Client: The target is a proteinase inhibitor I42 chagasin domain-containing protein from the Terrabacteria group.

Target sequence: MAWKTTPLALAPLLLFAAACSSQPARDAVVEIPCEQFSAEAGDQARITRSVSVKDGGHVVVRLCTNPSTGFAWEDADVSTPAVLVERSREFIPPGVTMPGSAGLEQWTFEAVGHGACTVAFSYSRPWEGGEKGIWLFELEVTVE

Starting binder: MKKREPVGNYDPKNPEYFYPIDGLDGIESYEVDQENKIATINGEEFEIDFSYSGPFAYLIRREV

The structures and the verdicts on binding are all computed, and no experiment stands behind them.

The starting binder is the first reference. Round one puts alanine in place of Pro20, histidine in place of Pro55 and alanine in place of Phe56. Does this variant gain or lose affinity relative to the reference?

Consultant: It is predicted to lose affinity, and by a wide margin, so the reference stays. All three residues sit in loops. Phe56 lies against the target's Pro67, Ala72 and Phe91, while Ala56 holds none of them. Pro55 leaves Phe91 and Glu105, and His55 rests on Arg89 instead. Position 20 only grazes Ser68 either way. Elsewhere, the binder's Ile21 loses Trp127 and its Ser53 loses a hydrogen bond to Asp75. Alanine is probably too small to replace the phenylalanine ring, though the three substitutions can't be separated.

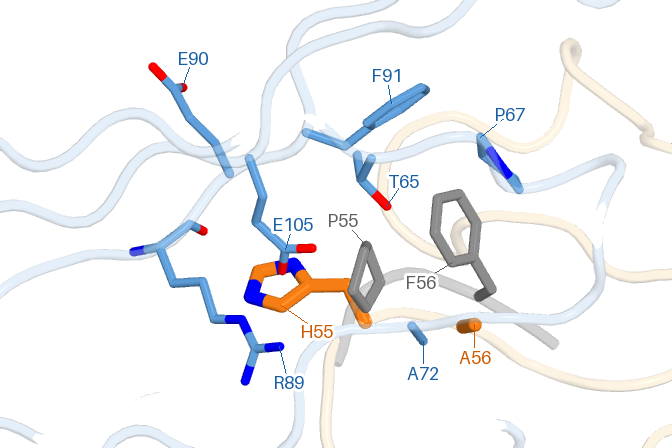
Histidine in place of Pro55 and alanine in place of Phe56, new side chains orange and old ones gray, near the target's Pro67, Ala72, Arg89 and Phe91 in blue. Only one of the repeated predictions is pictured each time, with dashes for its possible hydrogen bonds; the discussion ignores those that don't recur across predictions.

Client: If we put tyrosine in place of Lys3, glutamine in place of Pro20 and leucine in place of Tyr58, do we lose affinity?

Consultant: Yes, predicted affinity falls sharply, and the reference is unchanged. In the reference, Lys3, in a loop, sits against the target's Glu128 and Gly129. Tyr58, on a strand, hydrogen-bonds to the backbone of Gly70 and covers Gly70, Pro126 and Trp127. The model finds no dependable placement for the variant, so its new contacts can't be read. One likely factor is that leucine cannot make tyrosine's side-chain hydrogen bond, but the round doesn't isolate it.

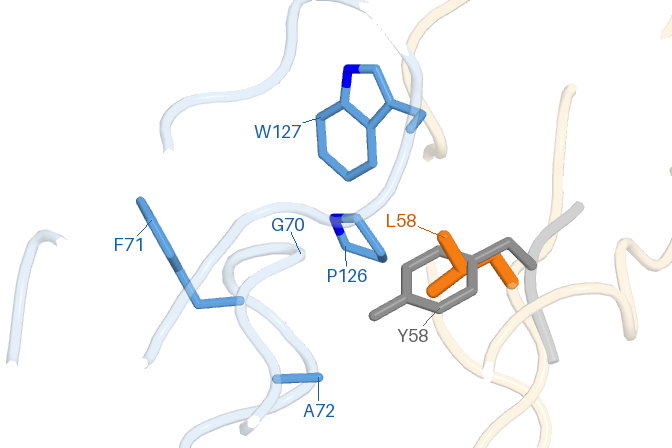
Leucine in place of Tyr58, near the target's Gly70, Pro126 and Trp127.

Client: In which direction do valine in place of Glu5, arginine in place of Tyr19 and leucine in place of Tyr52 push binding?

Consultant: Downward, by prediction, so the reference holds. All three are loop positions. Val5 settles against the target's Trp127, which Glu5 only brushes, and Leu52 keeps Tyr52's contacts with Pro126 and Trp127. Arg19 stays on Pro67 but exchanges Phe91 for Ser68. The binder's Asp11 and Pro55 also leave Phe91, and Ile21 leaves Trp127, while Ser53 gains a hydrogen bond to the backbone of Asp75. Putting a charged chain where an aromatic one met Phe91 may be part of the cost.

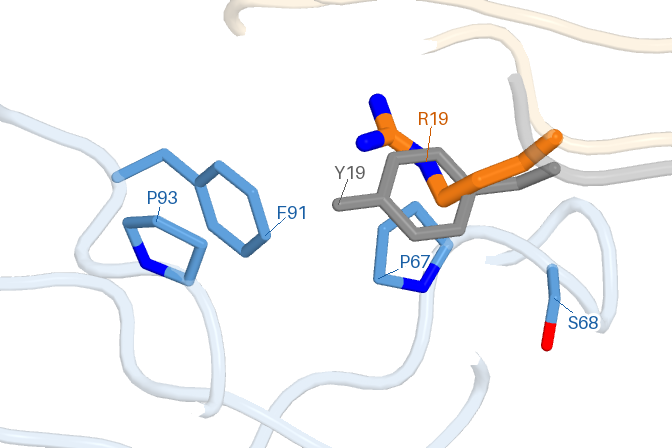
Arginine in place of Tyr19, near the target's Pro67, Ser68 and Phe91.

Client: Next, threonine in place of Ile21 and asparagine in place of Pro55. Is affinity gained or lost against the reference?

Consultant: Lost, and heavily, according to the prediction; the reference remains. Ile21, in a loop, covers the target's Thr69, Gly70 and Trp127, but Thr21 keeps only Gly70. Asn55 lies on Glu90 and Phe91 and adds a hydrogen bond to Glu105. Meanwhile the binder's Asn9 comes off Pro67, Phe56 comes off Ala72, and Ser53 loses its hydrogen bond to Asp75. Threonine is smaller and more polar than isoleucine, which may explain the lost reach, and the new hydrogen bond evidently doesn't make up the difference.

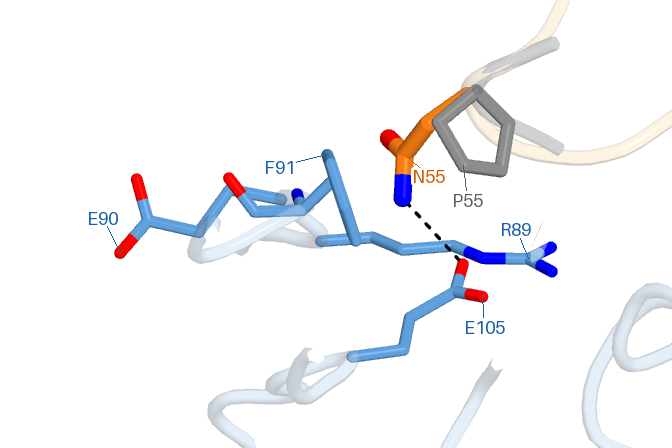
Asparagine in place of Pro55, near the target's Arg89, Glu90, Phe91 and Glu105.

Client: If arginine takes the place of Gly54 and tyrosine the place of Phe56, does affinity fall?

Consultant: Yes, the predicted drop is large, and the reference is kept. Tyr56 holds the same three target residues as Phe56: Pro67, Ala72 and Phe91. At loop position 54, glycine only skims Asp75 and Arg89, whereas Arg54 makes a hydrogen bond to Arg89 through its own backbone. The binder's Ser53 loses its hydrogen bond to Asp75, and Tyr58 no longer rests on Gly70. A plausible reason is that a positive side chain is unwelcome beside the target's positive Arg89, but the pair was changed together.

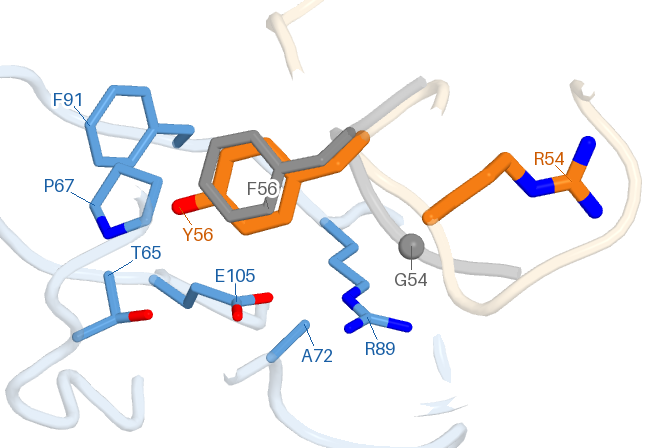
Arginine in place of Gly54 and tyrosine in place of Phe56, near the target's Pro67, Ala72, Arg89 and Phe91.

Client: Which way do serine in place of Asn9, aspartate in place of Asn14 and glutamine in place of Ile21 move binding?

Consultant: Upward, by prediction. This variant becomes the reference, carrying Ser9, Asp14 and Gln21 forward. The contacts don't explain the gain, because most of them shrink. Asn9, on the first strand, hydrogen-bonds to the backbone of the target's Pro67 and lies against it, while Ser9 merely grazes it. In the loops, Asp14 gives up a faint touch on Pro93, and Gln21 keeps Gly70 but leaves Thr69 and Trp127. Tyr58 also loses its hydrogen bond to, and its packing against, Gly70. The credit can't be divided among the three.

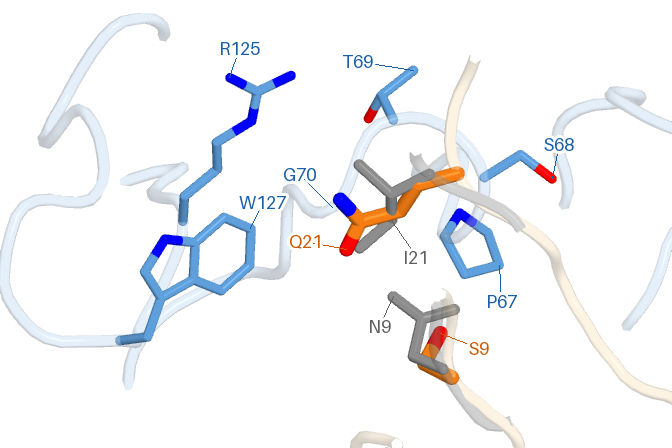
Serine in place of Asn9 and glutamine in place of Ile21, near the target's Pro67, Thr69, Gly70 and Trp127.

Client: On that new reference, take serine in place of Glu5, asparagine in place of Pro20 and leucine in place of Tyr52. Gain or loss?

Consultant: A loss is predicted, so the reference stays put. The direct contacts hardly move: Ser5 still meets the target's Trp127, Asn20 still only brushes Ser68, and Leu52 still covers Pro126 and Trp127. Around them, Gln21 gains Trp127 while Pro55 loses Phe91. Leucine lacks tyrosine's aromatic ring, which could matter beside a proline and a tryptophan, but position 5 changes in the same round.

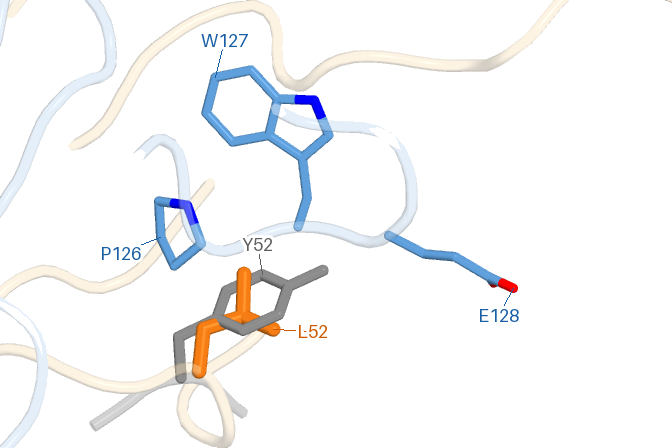
Leucine in place of Tyr52, near the target's Pro126 and Trp127.

Client: If we put phenylalanine in place of Lys2 and aspartate in place of Ser29, do we lose affinity?

Consultant: No, predicted affinity stays about the same, and the reference is retained. Both loop residues lack any lasting contact with the target, before and after. With nothing touched at the interface, a flat result is what one would expect.

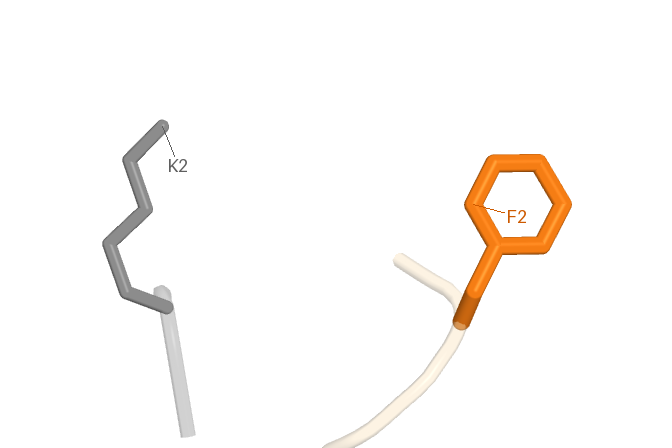
Phenylalanine in place of Lys2, with the old binder laid onto the new pose and no target residue close enough to be drawn.

Client: In which direction do lysine in place of Glu5 and leucine in place of Tyr52 push binding?

Consultant: Downward, by prediction, and the reference carries on. Lys5 stays on the target's Trp127, Leu52 stays on Pro126 and Trp127, and Gln21 even adds Trp127, so the contacts show no clear cause. The round reverses a charge at position 5 and removes an aromatic ring at 52, and either could be costly. Leu52 has now come with a change at position 5 every time, so neither can be blamed alone.

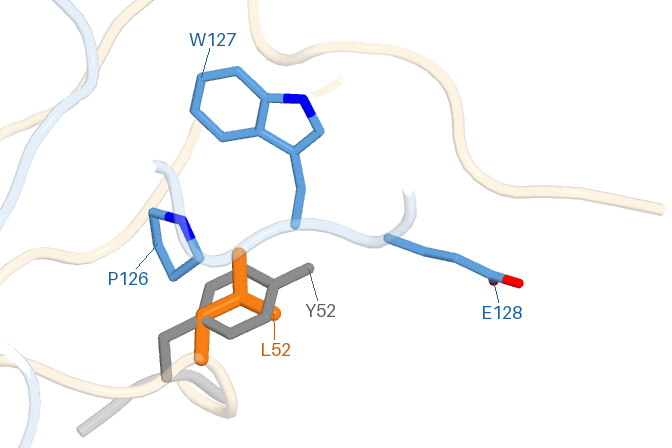
Leucine in place of Tyr52, from the round that also changes Glu5, near the target's Pro126 and Trp127.

Client: Now leucine in place of Ser53 and leucine in place of Phe56. Does the variant gain or lose affinity relative to the reference?

Consultant: It is predicted to gain affinity, and it becomes the new reference, with Leu53 and Leu56 added to the earlier three substitutions. In the loop, Ser53 gives up its hydrogen bond to the target's Asp75, and Leu53 rests on Glu74 and Pro126 instead. Leu56 keeps Pro67 and Phe91 but leaves Ala72. The binder's Lys2 now forms a salt bridge with Glu128, and Lys3 reaches Pro126 and pairs backbone to backbone with Glu128. In exchange, Tyr52 leaves Trp127, and Tyr58 leaves both Pro126 and Trp127. Nonpolar leucine against Pro126 and the new charge pairing may both help, though the two leucines arrive together.

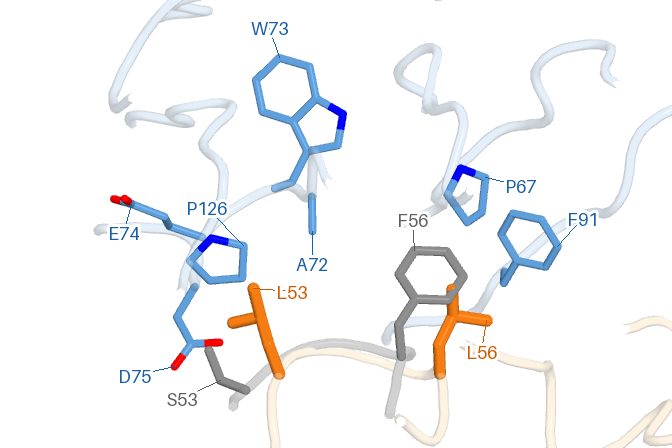
Leucine in place of Ser53 and of Phe56, near the target's Pro67, Glu74, Asp75, Phe91 and Pro126.

Client: If arginine replaces Lys3, glutamine replaces Arg4 and phenylalanine replaces Gln21, does affinity drop?

Consultant: Yes, and steeply, by prediction; the reference stands. Phe21 spreads over the target's Ser68, Thr69, Gly70 and Trp127, where Gln21 meets only Gly70. Ser9 gains a hydrogen bond to the backbone of Pro67, Tyr19 gains Pro94, and Tyr52 regains Trp127. The opposite end comes loose: Arg3 and Gln4 hold nothing firmly, Lys2 loses its salt bridge with Glu128, and Glu5 leaves Trp127. The lost charge pairing probably outweighs the added aromatic contact.

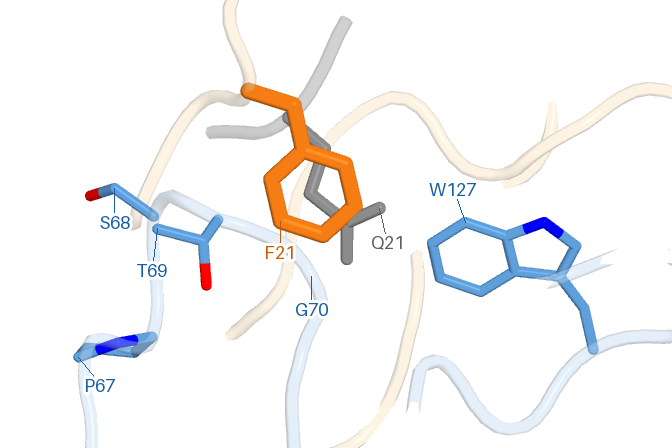
Phenylalanine in place of Gln21, near the target's Ser68, Thr69, Gly70 and Trp127.

Client: Which way do aspartate in place of Glu5 and phenylalanine in place of Gln21 push binding?

Consultant: Far downward, by prediction, with no change of reference. Asp5 keeps both the negative charge and the contact with the target's Trp127. Phe21 again covers Ser68, Thr69, Gly70 and Trp127. Ser9 again hydrogen-bonds to Pro67's backbone, Tyr52 regains Trp127, and Leu53 adds Asp75. Yet Lys2 loses its salt bridge with Glu128, and Lys3 comes off Pro126. Phe21 is common to this round and the last, so its bulk is a reasonable suspect, though it is never tested alone.

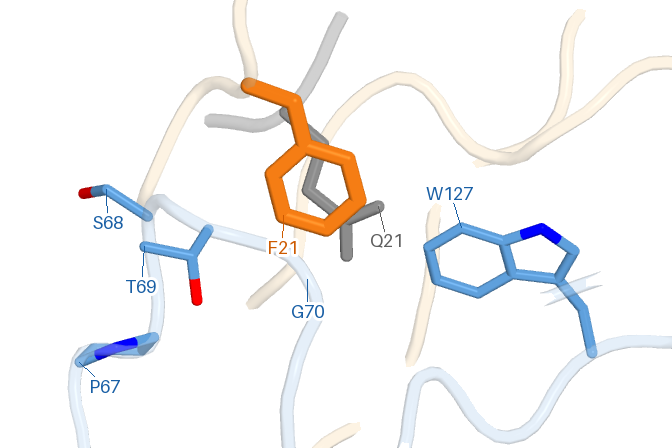
Phenylalanine in place of Gln21, from the round that also changes Glu5, near the target's Ser68, Thr69, Gly70 and Trp127.

Client: Consider tyrosine in place of Lys3 and lysine in place of Gly54. Is affinity gained or lost?

Consultant: Lost, by prediction, so the reference is kept. Tyr3 only skims the target's Trp127 and Glu128, giving up Pro126 and the backbone pairing with Glu128. Lys54 lies against Arg89 and hydrogen-bonds to it through its own backbone. Gln21 gains Trp127, Leu53 gains Ala72, and Asp22 pairs backbone to backbone with Ser68. Against that, Lys2 loses its salt bridge with Glu128, and Asp11 leaves Phe91. Charge offers a possible reason at both sites: a positive residue is removed near Glu128 and another is added beside Arg89.

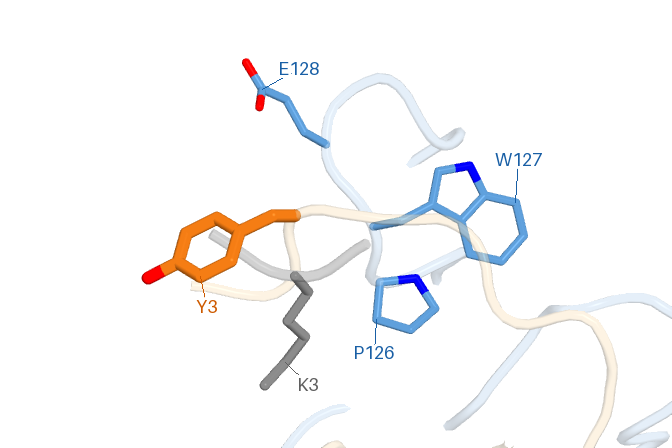
Tyrosine in place of Lys3, near the target's Pro126, Trp127 and Glu128.

Client: If we put asparagine in place of Glu5, phenylalanine in place of Tyr19 and methionine in place of Pro55, do we lose affinity?

Consultant: Yes, a large loss is predicted, and the reference is untouched. In the reference, these loop residues do real work: Glu5 meets the target's Trp127, Tyr19 lies on Pro67 and Phe91, and Pro55 touches Arg89, Glu90, Phe91 and Glu105. The variant yields no trustworthy pose, so the contacts can't show which substitution does the damage.

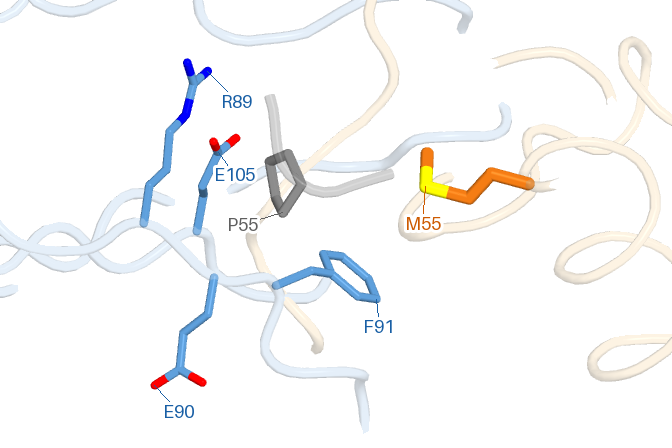
Methionine in place of Pro55, with the variant laid onto the earlier design's pose, near the target's Arg89, Glu90, Phe91 and Glu105.

Client: In which direction do isoleucine in place of Arg4 and proline in place of Tyr58 move binding?

Consultant: Strongly downward, by prediction; the reference remains. Position 4, in a loop, grazes the target's Trp127 with either residue. Tyr58 only brushes Ala72, and Pro58 touches nothing lasting. Asp22 gains a backbone pairing with Ser68, while Asp11 loses Phe91. These small shifts don't account for so large a fall. Proline fits poorly within a strand, so the harm may lie in the binder's own fold.

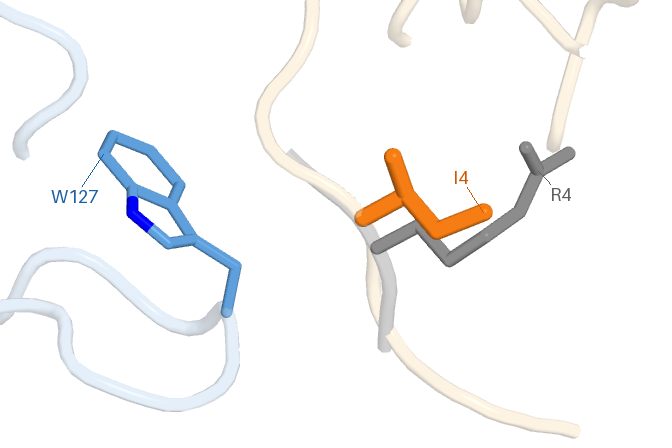
Isoleucine in place of Arg4, near the target's Trp127.

Client: How about asparagine in place of Pro6, histidine in place of Tyr52 and glutamine in place of Tyr58: gain or loss?

Consultant: A heavy loss, by prediction, and the reference holds. Pro6 rests on the target's Trp127 and Tyr52 on Pro126, both from loops, while Tyr58 on its strand lightly touches Ala72. No reliable pose emerges for the variant. All three replacements are more polar, which probably suits the nonpolar surfaces of Trp127 and Pro126 less well, but their shares can't be told apart.

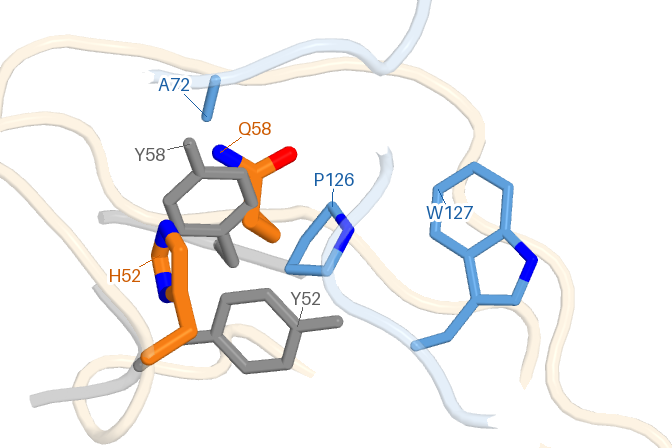
Histidine in place of Tyr52 and glutamine in place of Tyr58, near the target's Ala72, Pro126 and Trp127.

Client: If arginine takes the place of Lys3 and phenylalanine the place of Tyr17, is affinity lost?

Consultant: No, it is predicted to hold about level, so the reference doesn't change. Arg3 keeps the target's Pro126 and the backbone pairing with Glu128, and adds Trp127. Phe17, in a loop, gives up only a faint touch on Val96. The positive charge at position 3 is preserved, which fits the flat result.

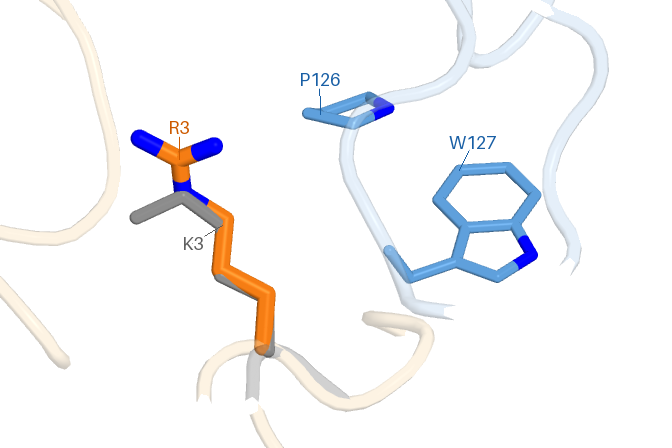
Arginine in place of Lys3, near the target's Pro126 and Trp127.

Client: And isoleucine in place of Gln21 with phenylalanine in place of Leu56: which way does binding go?

Consultant: Sharply downward, by prediction, and the reference stays. Ile21 holds the target's Gly70 and adds Trp127, and Phe56 covers Pro67, Ala72 and Phe91. Tyr52 and Tyr58 return to Trp127, and Tyr58 to Pro126 as well. However, Lys2 loses its salt bridge with Glu128 and Lys3 leaves Pro126. Again, more nonpolar contact seems not to repay the lost charge pairing.

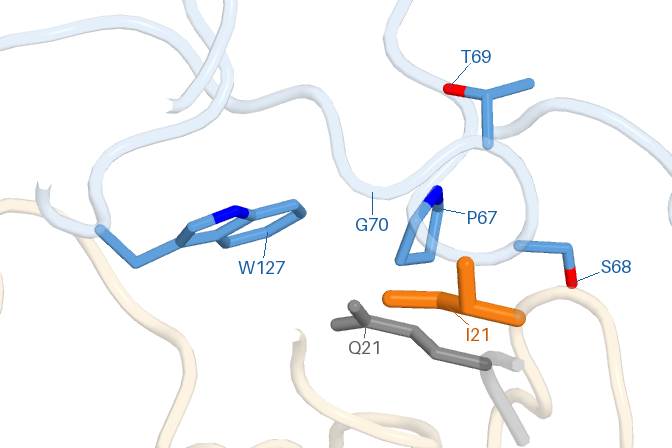
Isoleucine in place of Gln21, near the target's Gly70 and Trp127.

Client: Which design is best overall, and what does this target want from a binder?

Consultant: The best is the reference that gained Leu53 and Leu56, which also carries Ser9, Asp14 and Gln21. It is predicted to bind far better than the starting binder.

Final binder: MKKREPVGSYDPKDPEYFYPQDGLDGIESYEVDQENKIATINGEEFEIDFSYLGPLAYLIRREV

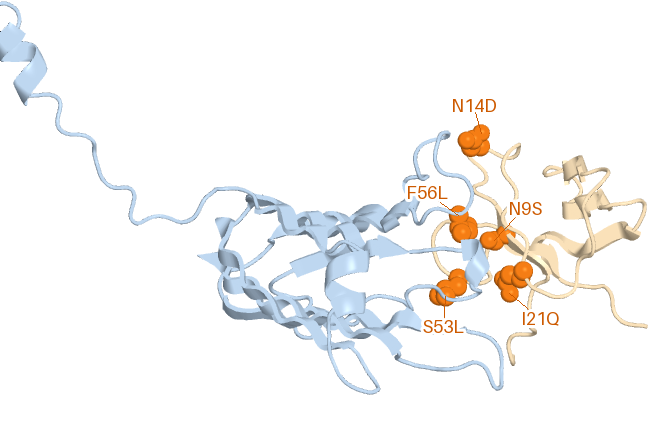
The whole final complex, target pale blue and binder pale orange, with the side chains that differ from the start as orange spheres.

The predictions favor a binder that matches two kinds of surface. The first is nonpolar: the target's Pro67, Phe91, Pro126 and Trp127. Tyr19, Pro55 and Leu56 serve Phe91, with Tyr19 and Leu56 also on Pro67. Pro6 serves Trp127, and Tyr52 and Leu53 serve Pro126. Every variant that changes Pro6, Tyr19, Tyr52 or Pro55 is predicted to do worse, though always alongside other substitutions. At position 56, leucine is favored, while alanine, tyrosine and a return to phenylalanine all appear in losing combinations.

The second is charged: the target's Glu128. It calls for positive residues at positions 2 and 3. Arginine can stand in for Lys3 when Gln21 is left alone, whereas tyrosine there accompanies losses. Lys2 tolerated phenylalanine only before its salt bridge formed, so that result shouldn't be carried over to the final design.

Glutamine is the favored residue at position 21. Phenylalanine and isoleucine touch more of the target there, yet land in variants predicted to be far worse. It is also prudent to keep Gly54, since arginine and lysine beside the target's Arg89 both come with losses, and to keep Tyr58, where leucine, proline and glutamine do too. Glu5 is less certain, because it never changes alone. Above all, a longer list of contacts is no guarantee of a better prediction.